# Side-chain replacements in a minibinder against a PVC group four-helix bundle protein

Target sequence: MTSPHFHHEKLTAYQRAIEFVAWVEGVNQEITGRSAAKEQLDRASTSILLNLAEGNGKRSAADRRRFFDIARGSAVECAACLDVFVAKNLITRERAREGKAILHEAVAMISGLISHFSTKIGEDAEGYGLAEFGDKETREGDKKQDSIRP

Starting binder, 90 residues: DDDDDDDDDDEEDKERMKKYIGALIRAQEKIAKQLERRKRRRIKELEESEDGDAADESKEDIEEIYKEMAKDFEEGYAEVAKEYLEKRKQ

The predicted pose of the binder on its target:
């Protein structure tokens, strides 16, 4: 019943998040001194990985989606941290684009996981008749549009 | 406008590789510690609320969940390192 798509997306999301965390470790080592900005980026990037791991555990589909939503929110926070790094002249705009490229791929994979478990929630609670009210409200087309398939 | 740094490219690539692998190792160690802390906190919260009807999870269930999470992380780390090294040998 578990599709090959889900297994591949899970592994790929984890790999992209690991790559990003490694990238952050490198950047933070190059920046001398302590700062709240470095600590915030370190914490937010670690949160991506930890919450992906939580969402991969034995949990209901709704609970898994919740953890994946948190991971995606942490990725957004990381992007904001990189903007702060640029504004404070801690890294160049070009360097921030490197990190954001990895983040973008991670977010795409995490969004696929979120969409997968949103569909499972609908299937579990389904009325397969599309004439039913239950599965219409929210919405389709928000996340899993044909955006990218990195 | 010459590219006189052809010889330096190999040395810089080796240094970049060492830094990247080192960053992966540090990230793995950090995540392993954080997973263990989350596990311990969750077990403590279960023990403090045992009087309730939060019987959905046992201590053994939590231990197994975190063991699987740690294994998934180790596999992911190993694959990322392998892919990086394969691309360099290219």
């Amino acid at each position: 019943m578990t599709s090959p798509h889900f297994h591949h997306e899970k592994l790929t999301a984890y790999q992209r998040a690991i790559e990003f965390v490694a990238w952050v470790e490198g950047v933070n080592q190059e920046i001398t001194g302590r700062s709240a900005a470095k600590e915030q980026l370190d914490r937010a990037s670690t949160s991506i990985l930890l919450n992906l791991a939580e969402g991969n555990g034995k949990r209901s589909a709704a609970d898994r989606r919740r953890f994946f939503d948190i991971a995606r929110g942490s990725a957004v926070e990381c992007a904001a941290c990189l903007d702060v790094f640029v504004a404070k002249n801690l890294i160049t705009r070009e360097r921030a684009r490197e990190g954001k490229a990895i983040l973008h791929e991670a977010v795409a994979m995490i969004s696929g996981l979120i969409s997968h478990f949103s569909t499972k929630i609908g299937e579990d609670a389904e009325g397969y008749g599309l004439a039913e009210f239950g599965d219409k409200e929210t919405r389709e087309g928000d996340k899993k549009q044909d955006s990218i398939r990195p | 406008d010459d590219d006189d740094d052809d010889d330096d490219d190999d040395e810089e690539d080796k240094e970049r590789m060492k830094k990247y692998i080192g960053a992966l190792i540090r990230a793995q160690e950090k995540i392993a510690k954080q997973l263990e802390r989350r596990k311990r906190r969750r077990i403590k919260e279960l023990e403090e609320s045992e009087d309730g009807d939060a019987a959905d999870e046992s201590k053994e269930d939590i231990e197994e969940i975190y063991k699987e999470m740690a294994k998934d992380f180790e596999e992911g780390y190993a694959e990322v390192a392998k892919e990086y090294l394969e691309k360099r040998k290219q």

The site on this four-helix bundle protein was mostly helical. The target's Tyr14, Ile18, Val21, Ala22, Leu49, Leu50 and Ala53 formed a hydrophobic surface, bordered by acidic residues including Glu19, Glu25, Asp42 and Glu54. Two binder helices lay against it.

All structures and binding effects described here came from prediction, not measurement. Each variant was built on and compared with the template, meaning the best design up to that point. Replacements always refer to the binder.

## Glutamine 34 to tyrosine

Engineered into the template, this replacement preserved predicted binding. Gln34, in helix 1, had rested against the target's Leu50, and tyrosine reached Thr46 as well. The extra contact brought no clear benefit, so glutamine stayed.

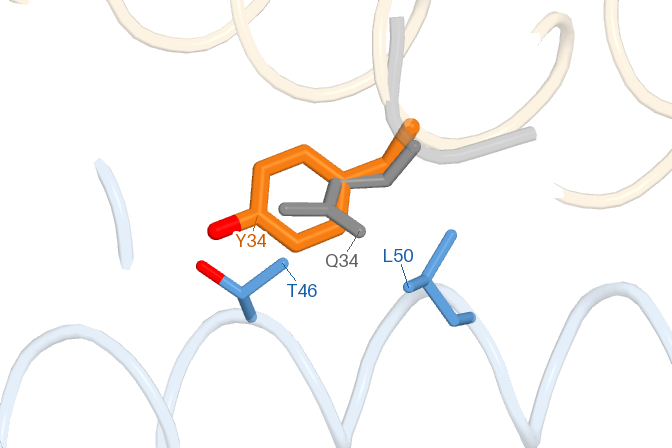
Glutamine 34 to tyrosine near Thr46 and Leu50, with the old side chain gray, the new one orange and target residues blue. These views use one predicted model apiece and draw its polar contacts as dashes; the text goes by what most predictions agree on, which may be fewer bonds.

## Isoleucine 65 to tyrosine

For this variant, computed affinity stayed level with the template. Ile65, in helix 2, had only grazed the target's Lys58. Tyrosine lay against the target's Glu54 and hydrogen-bonded to it and Arg59, while binder Glu83 lost its salt bridge to the target's Arg16. These changes may have offset each other. Isoleucine was kept.

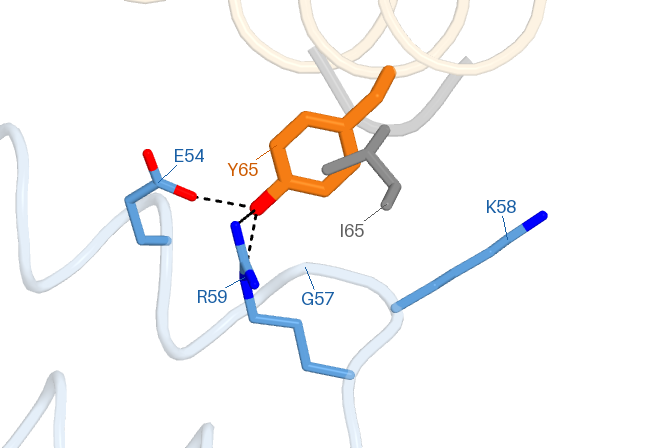
Isoleucine 65 to tyrosine beside the target's Glu54, Gly57, Lys58 and Arg59.

## Alanine 55 to threonine

This variant was predicted to bind more strongly and became the template. Neither residue at this helix 2 position made lasting contact with the target. Elsewhere, binder Phe73 traded the target's Ile18 for Ala53, and binder Tyr77 picked up Ile18. The same shuffle had accompanied tyrosine 34 without benefit, so the contacts did not explain the gain.

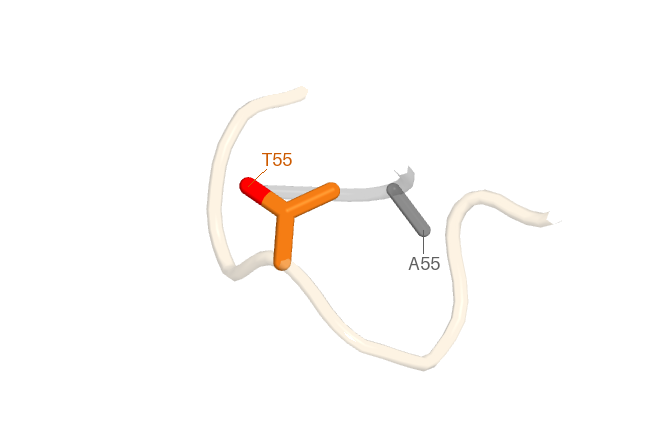
Alanine 55 to threonine, with no target residue near enough to draw.

## Aspartate 72 to isoleucine, glutamate 79 to leucine and valine 80 to methionine

After these helix 2 replacements, the binder showed a large loss in modelled affinity. Ile72 kept the aspartate's contact with the target's Tyr14, but Leu79 lost the glutamate's faint touch on Gln15. Val80 had sat against the target's Gln15, Ile18 and Glu19, whereas methionine met Glu19 and Ala22.

The binder also shifted, separating its Ala23 and Ile31 from the target's Ala22 and Leu50, respectively. The longer methionine may have displaced it, but no replacement was tested alone. All were dropped.

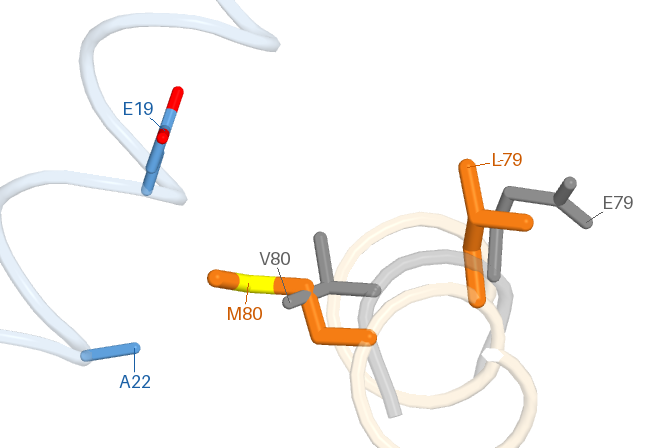
Valine 80 to methionine and glutamate 79 to leucine near the target's Glu19 and Ala22, with the old binder laid onto the new pose.

## Phenylalanine 73 to glutamate

This replacement greatly loosened predicted binding and was discarded. Phe73, in helix 2, had nestled against the target's Tyr14, Leu49 and Ala53. With glutamate, the binder could not be placed reliably on the target. Burying a carboxylate in that hydrophobic patch probably cost too much.

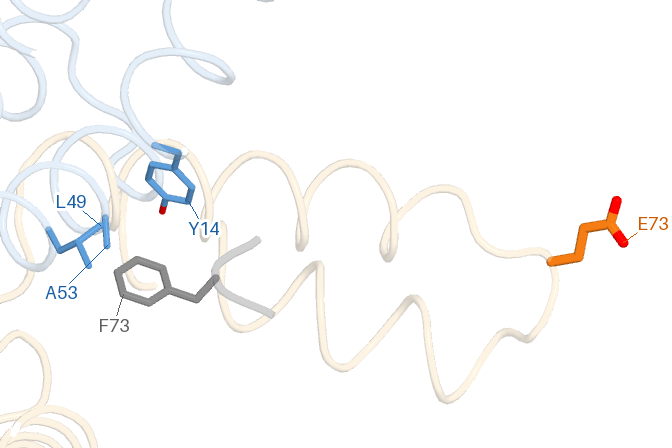
Phenylalanine 73 to glutamate, laid onto the earlier pose, near the target's Tyr14, Leu49 and Ala53.

## Tyrosine 20 to isoleucine

Computed affinity fell sharply for this variant, so tyrosine stayed. Tyr20, in helix 1, had leaned on the target's Ala22, while isoleucine found no steady partner. Binder Arg26 also lost its salt bridge to the target's Glu25 and hydrogen bond to Gln29, and binder Ala27 left the target's Val21. The spread of losses suggested that tyrosine helped seat this stretch of helix.

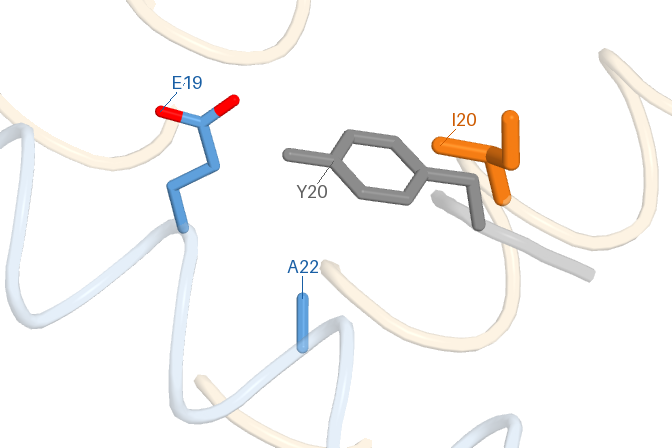
Tyrosine 20 to isoleucine near the target's Glu19 and Ala22.

## Alanine 27 to arginine

The arginine variant was expected to bind less strongly than the template and was set aside. It kept alanine's contact from helix 1 to the target's Val21, adding salt bridges to Glu25 and Asp42 and a hydrogen bond to Thr46. Binder Met69, however, lost the target's Glu54. Perhaps arginine crowded a tight spot, or competed with binder Lys30, which already paired with Glu25 and Asp42.

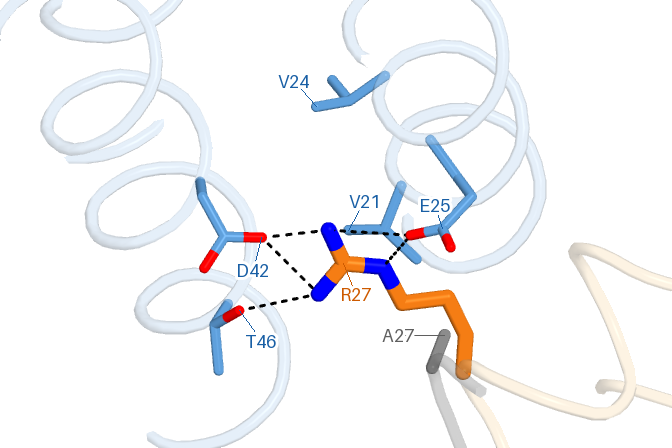
Alanine 27 to arginine among the target's Val21, Val24, Glu25, Asp42 and Thr46.

## Tyrosine 66 to phenylalanine, phenylalanine 73 to leucine and glutamate 83 to glutamine

After these helix 2 replacements, the binder showed a gain in predicted affinity, and all were carried forward. Phe66 gave up tyrosine's hydrogen bond to the target's Glu54, which gained a salt bridge with binder Arg42. Leu73 covered the target's Tyr14, Leu49 and Ala53, as phenylalanine had. Gln83 brushed the target's Gln15 and removed a negative charge near Glu19. Relieving that repulsion plausibly helped, though no single replacement could be credited.

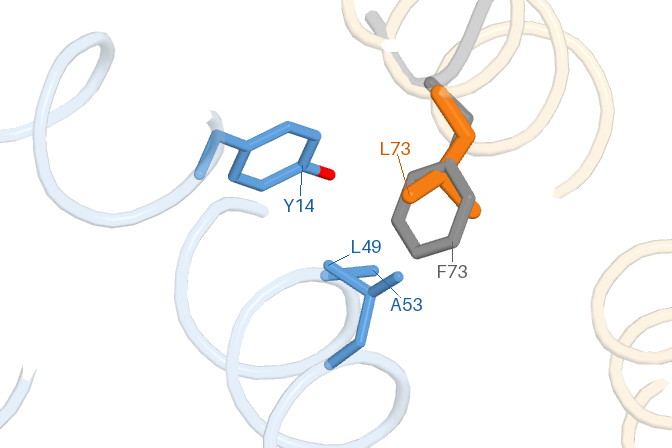
Phenylalanine 73 to leucine against the target's Tyr14, Leu49 and Ala53.

## Isoleucine 65 to leucine

Introduced into the template, leucine left modelled binding about the same and was not kept. It exchanged isoleucine's slight contact with the target's Arg59 for packing against Gly57. Binder Arg38 gained a hydrogen bond to the target's Asn51, while binder Tyr20 lost Ala22. As with tyrosine here, new contacts at this edge made little difference.

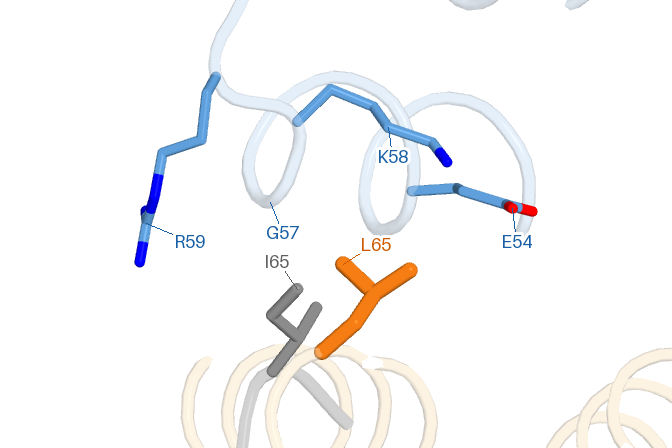
Isoleucine 65 to leucine beside the target's Glu54, Gly57, Lys58 and Arg59.

## Leucine 73 to isoleucine

Predicted affinity held level for this variant, and leucine remained. Both side chains met the target's Tyr14, Leu49 and Ala53. Taken with the phenylalanine and glutamate results, this suggested that hydrophobic character mattered more than exact shape.

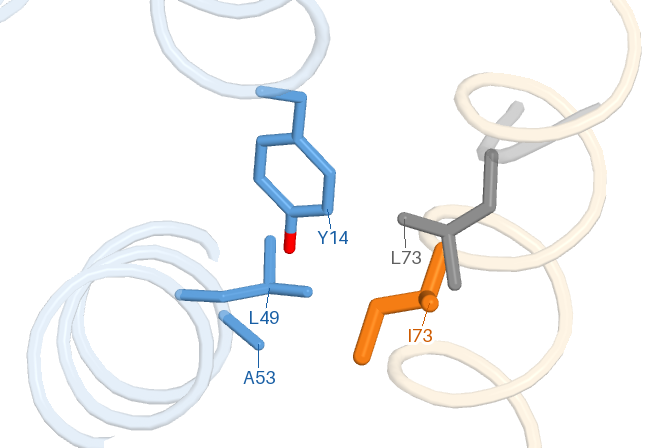
Leucine 73 to isoleucine against the target's Tyr14, Leu49 and Ala53.

## Leucine 24 to valine, arginine 26 to valine and arginine 38 to glutamine

This helix 1 variant bound less strongly in the predictions and was dropped. Val24 retained leucine's contact with the target's Ala22. Val26 touched the target's Glu25 but lacked arginine's salt bridge to it and hydrogen bond to Gln29. Gln38 only skimmed the target's Leu50 and Glu54, where arginine had packed and formed a salt bridge, respectively. Binder Leu35 also left Leu50. Losing positive charge opposite acidic residues was a plausible cause, but the effects could not be separated.

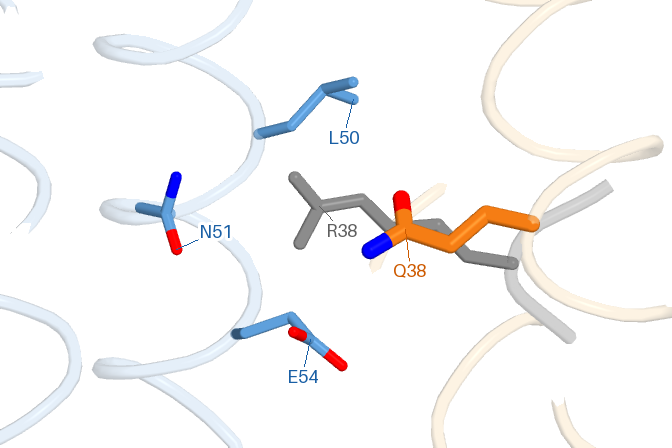
Arginine 38 to glutamine near the target's Leu50, Asn51 and Glu54.

## Aspartate 61 to alanine

After this replacement, the binder roughly matched the template in computed affinity. Neither side chain at this helix 2 position engaged the target, consistent with the lack of effect. Aspartate stayed.

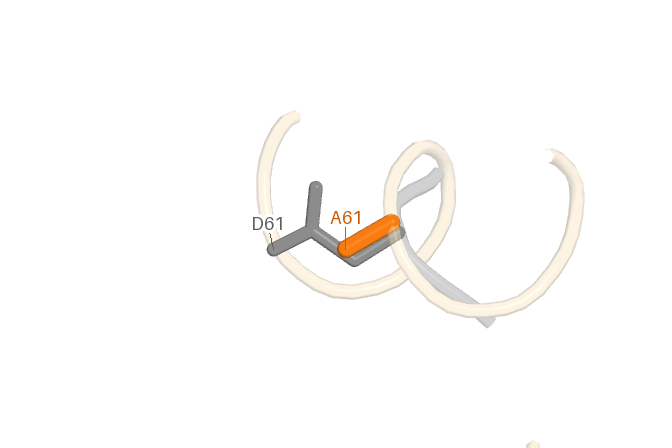
Aspartate 61 to alanine, with no target residue within drawing range.

## Phenylalanine 66 to isoleucine

This replacement preserved predicted binding and was not adopted. Phe66 had made only glancing contact with the target's Glu54, and isoleucine made none that lasted. The ring apparently contributed little.

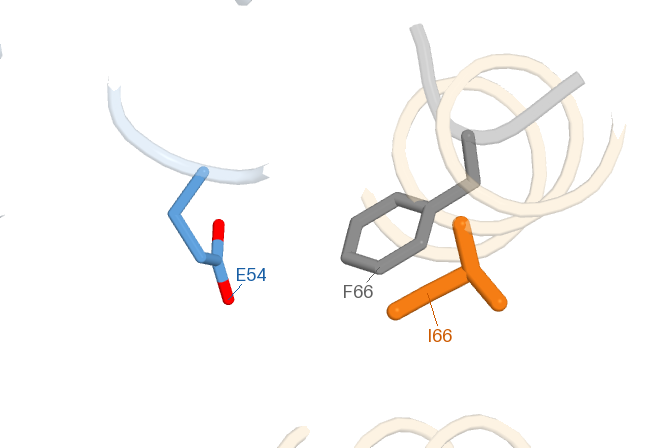
Phenylalanine 66 to isoleucine near the target's Glu54.

## Lysine 30 to threonine

For this variant, modelled affinity fell, so lysine was retained. From helix 1, Lys30 had formed salt bridges with the target's Glu25 and Asp42 and lain against the latter. Threonine merely brushed the target's Thr46, presumably lacking both the reach and the charge for that acidic pair.

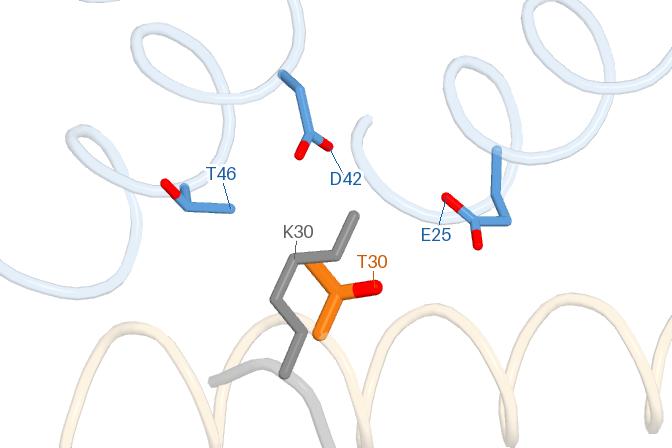
Lysine 30 to threonine near the target's Glu25, Asp42 and Thr46.

## Tyrosine 77 to phenylalanine

This variant was predicted to bind more strongly and became the template. Both rings sat on helix 2 against the target's Ile18 and Leu49, so removing the hydroxyl probably suited the nonpolar surroundings. Binder Lys30 gained contact with the target's Thr46, and binder Arg38 hydrogen-bonded to Asn51. Binder Tyr20 again lost the target's Ala22, suggesting that this contact alone had not explained the isoleucine 20 result.

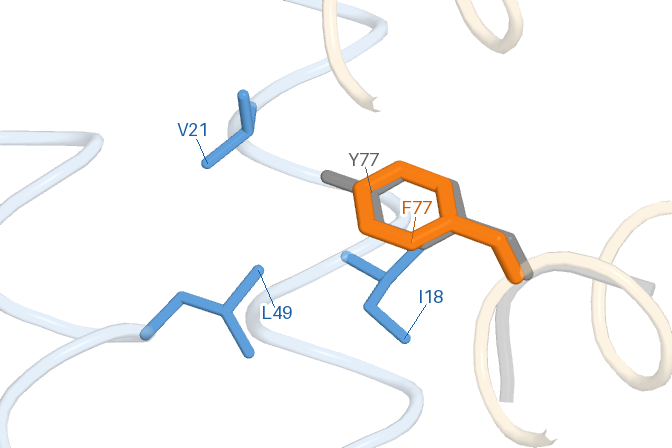
Tyrosine 77 to phenylalanine beside the target's Ile18, Val21 and Leu49.

## Arginine 38 to leucine

With leucine here, the binder showed about the same computed affinity as the template. Arginine's packing with the target's Leu50, hydrogen bond to Asn51 and salt bridge to Glu54 gave way to a faint touch on Glu54. Binder Lys30 also lost the target's Thr46. The contacts did not explain this tolerance, which cautioned against blaming position 38 for the earlier combined loss. Arginine stayed.

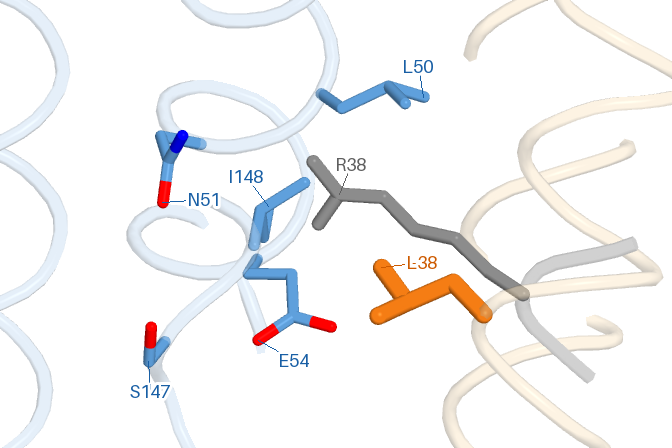
Arginine 38 to leucine near the target's Leu50, Asn51, Glu54, Ser147 and Ile148.

## Phenylalanine 66 to methionine, glutamate 68 to alanine and valine 80 to proline

Together, these helix 2 replacements severely weakened predicted binding and were discarded. No dependable binding arrangement emerged. Beforehand, Phe66 had grazed the target's Glu54, Glu68 had lacked a regular partner, and Val80 had rested against the target's Gln15 and Ile18. Proline, which disrupts helices, was the likeliest cause, although it was not tested alone.

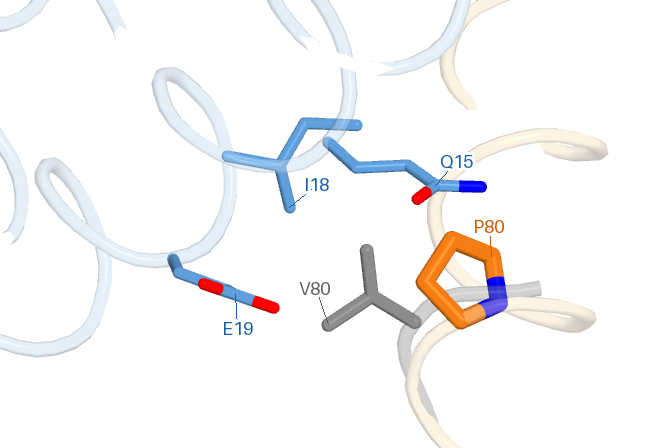
Valine 80 to proline, laid onto the earlier pose, near the target's Gln15, Ile18 and Glu19.

## The resulting design

The best design overall carried alanine 55 to threonine, tyrosine 66 to phenylalanine, phenylalanine 73 to leucine, tyrosine 77 to phenylalanine and glutamate 83 to glutamine. It was predicted to bind far better than the starting binder, with a confidently modelled interface.

Final sequence: DDDDDDDDDDEEDKERMKKYIGALIRAQEKIAKQLERRKRRRIKELEESEDGDATDESKEDIEEIFKEMAKDLEEGFAEVAKQYLEKRKQ

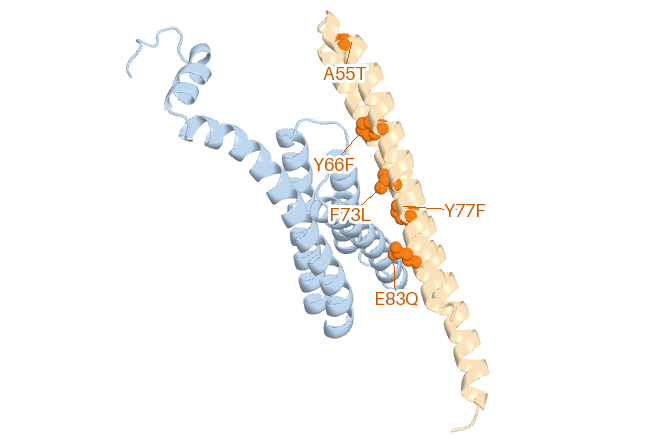
The final complex, with the target pale blue, the binder pale orange and side chains that differ from the start as orange spheres.

## What this target wants from a binder

The predictions favored hydrophobic side chains over the target's Tyr14, Ile18, Leu49 and Ala53: leucine, isoleucine or phenylalanine at binder position 73, and phenylalanine over tyrosine at 77. Binder Ile31, Leu35, Met69 and Val80 supplied surrounding packing, though none was replaced alone. In helix 1, the predictions favored tyrosine at 20, a small residue at 27 and a long, positive side chain at 30 for the target's Glu25 and Asp42. Support for Arg26, a neutral residue at 83 and keeping Val80 came only from combined replacements. Thr55 helped for unclear reasons, while positions 34, 38, 61, 65 and 66 tolerated change.

The predictions argued against a carboxylate at 73, arginine at 27, isoleucine at 20, threonine at 30 and, probably, proline within helix 2. Extra contacts alone were a poor guide to predicted affinity.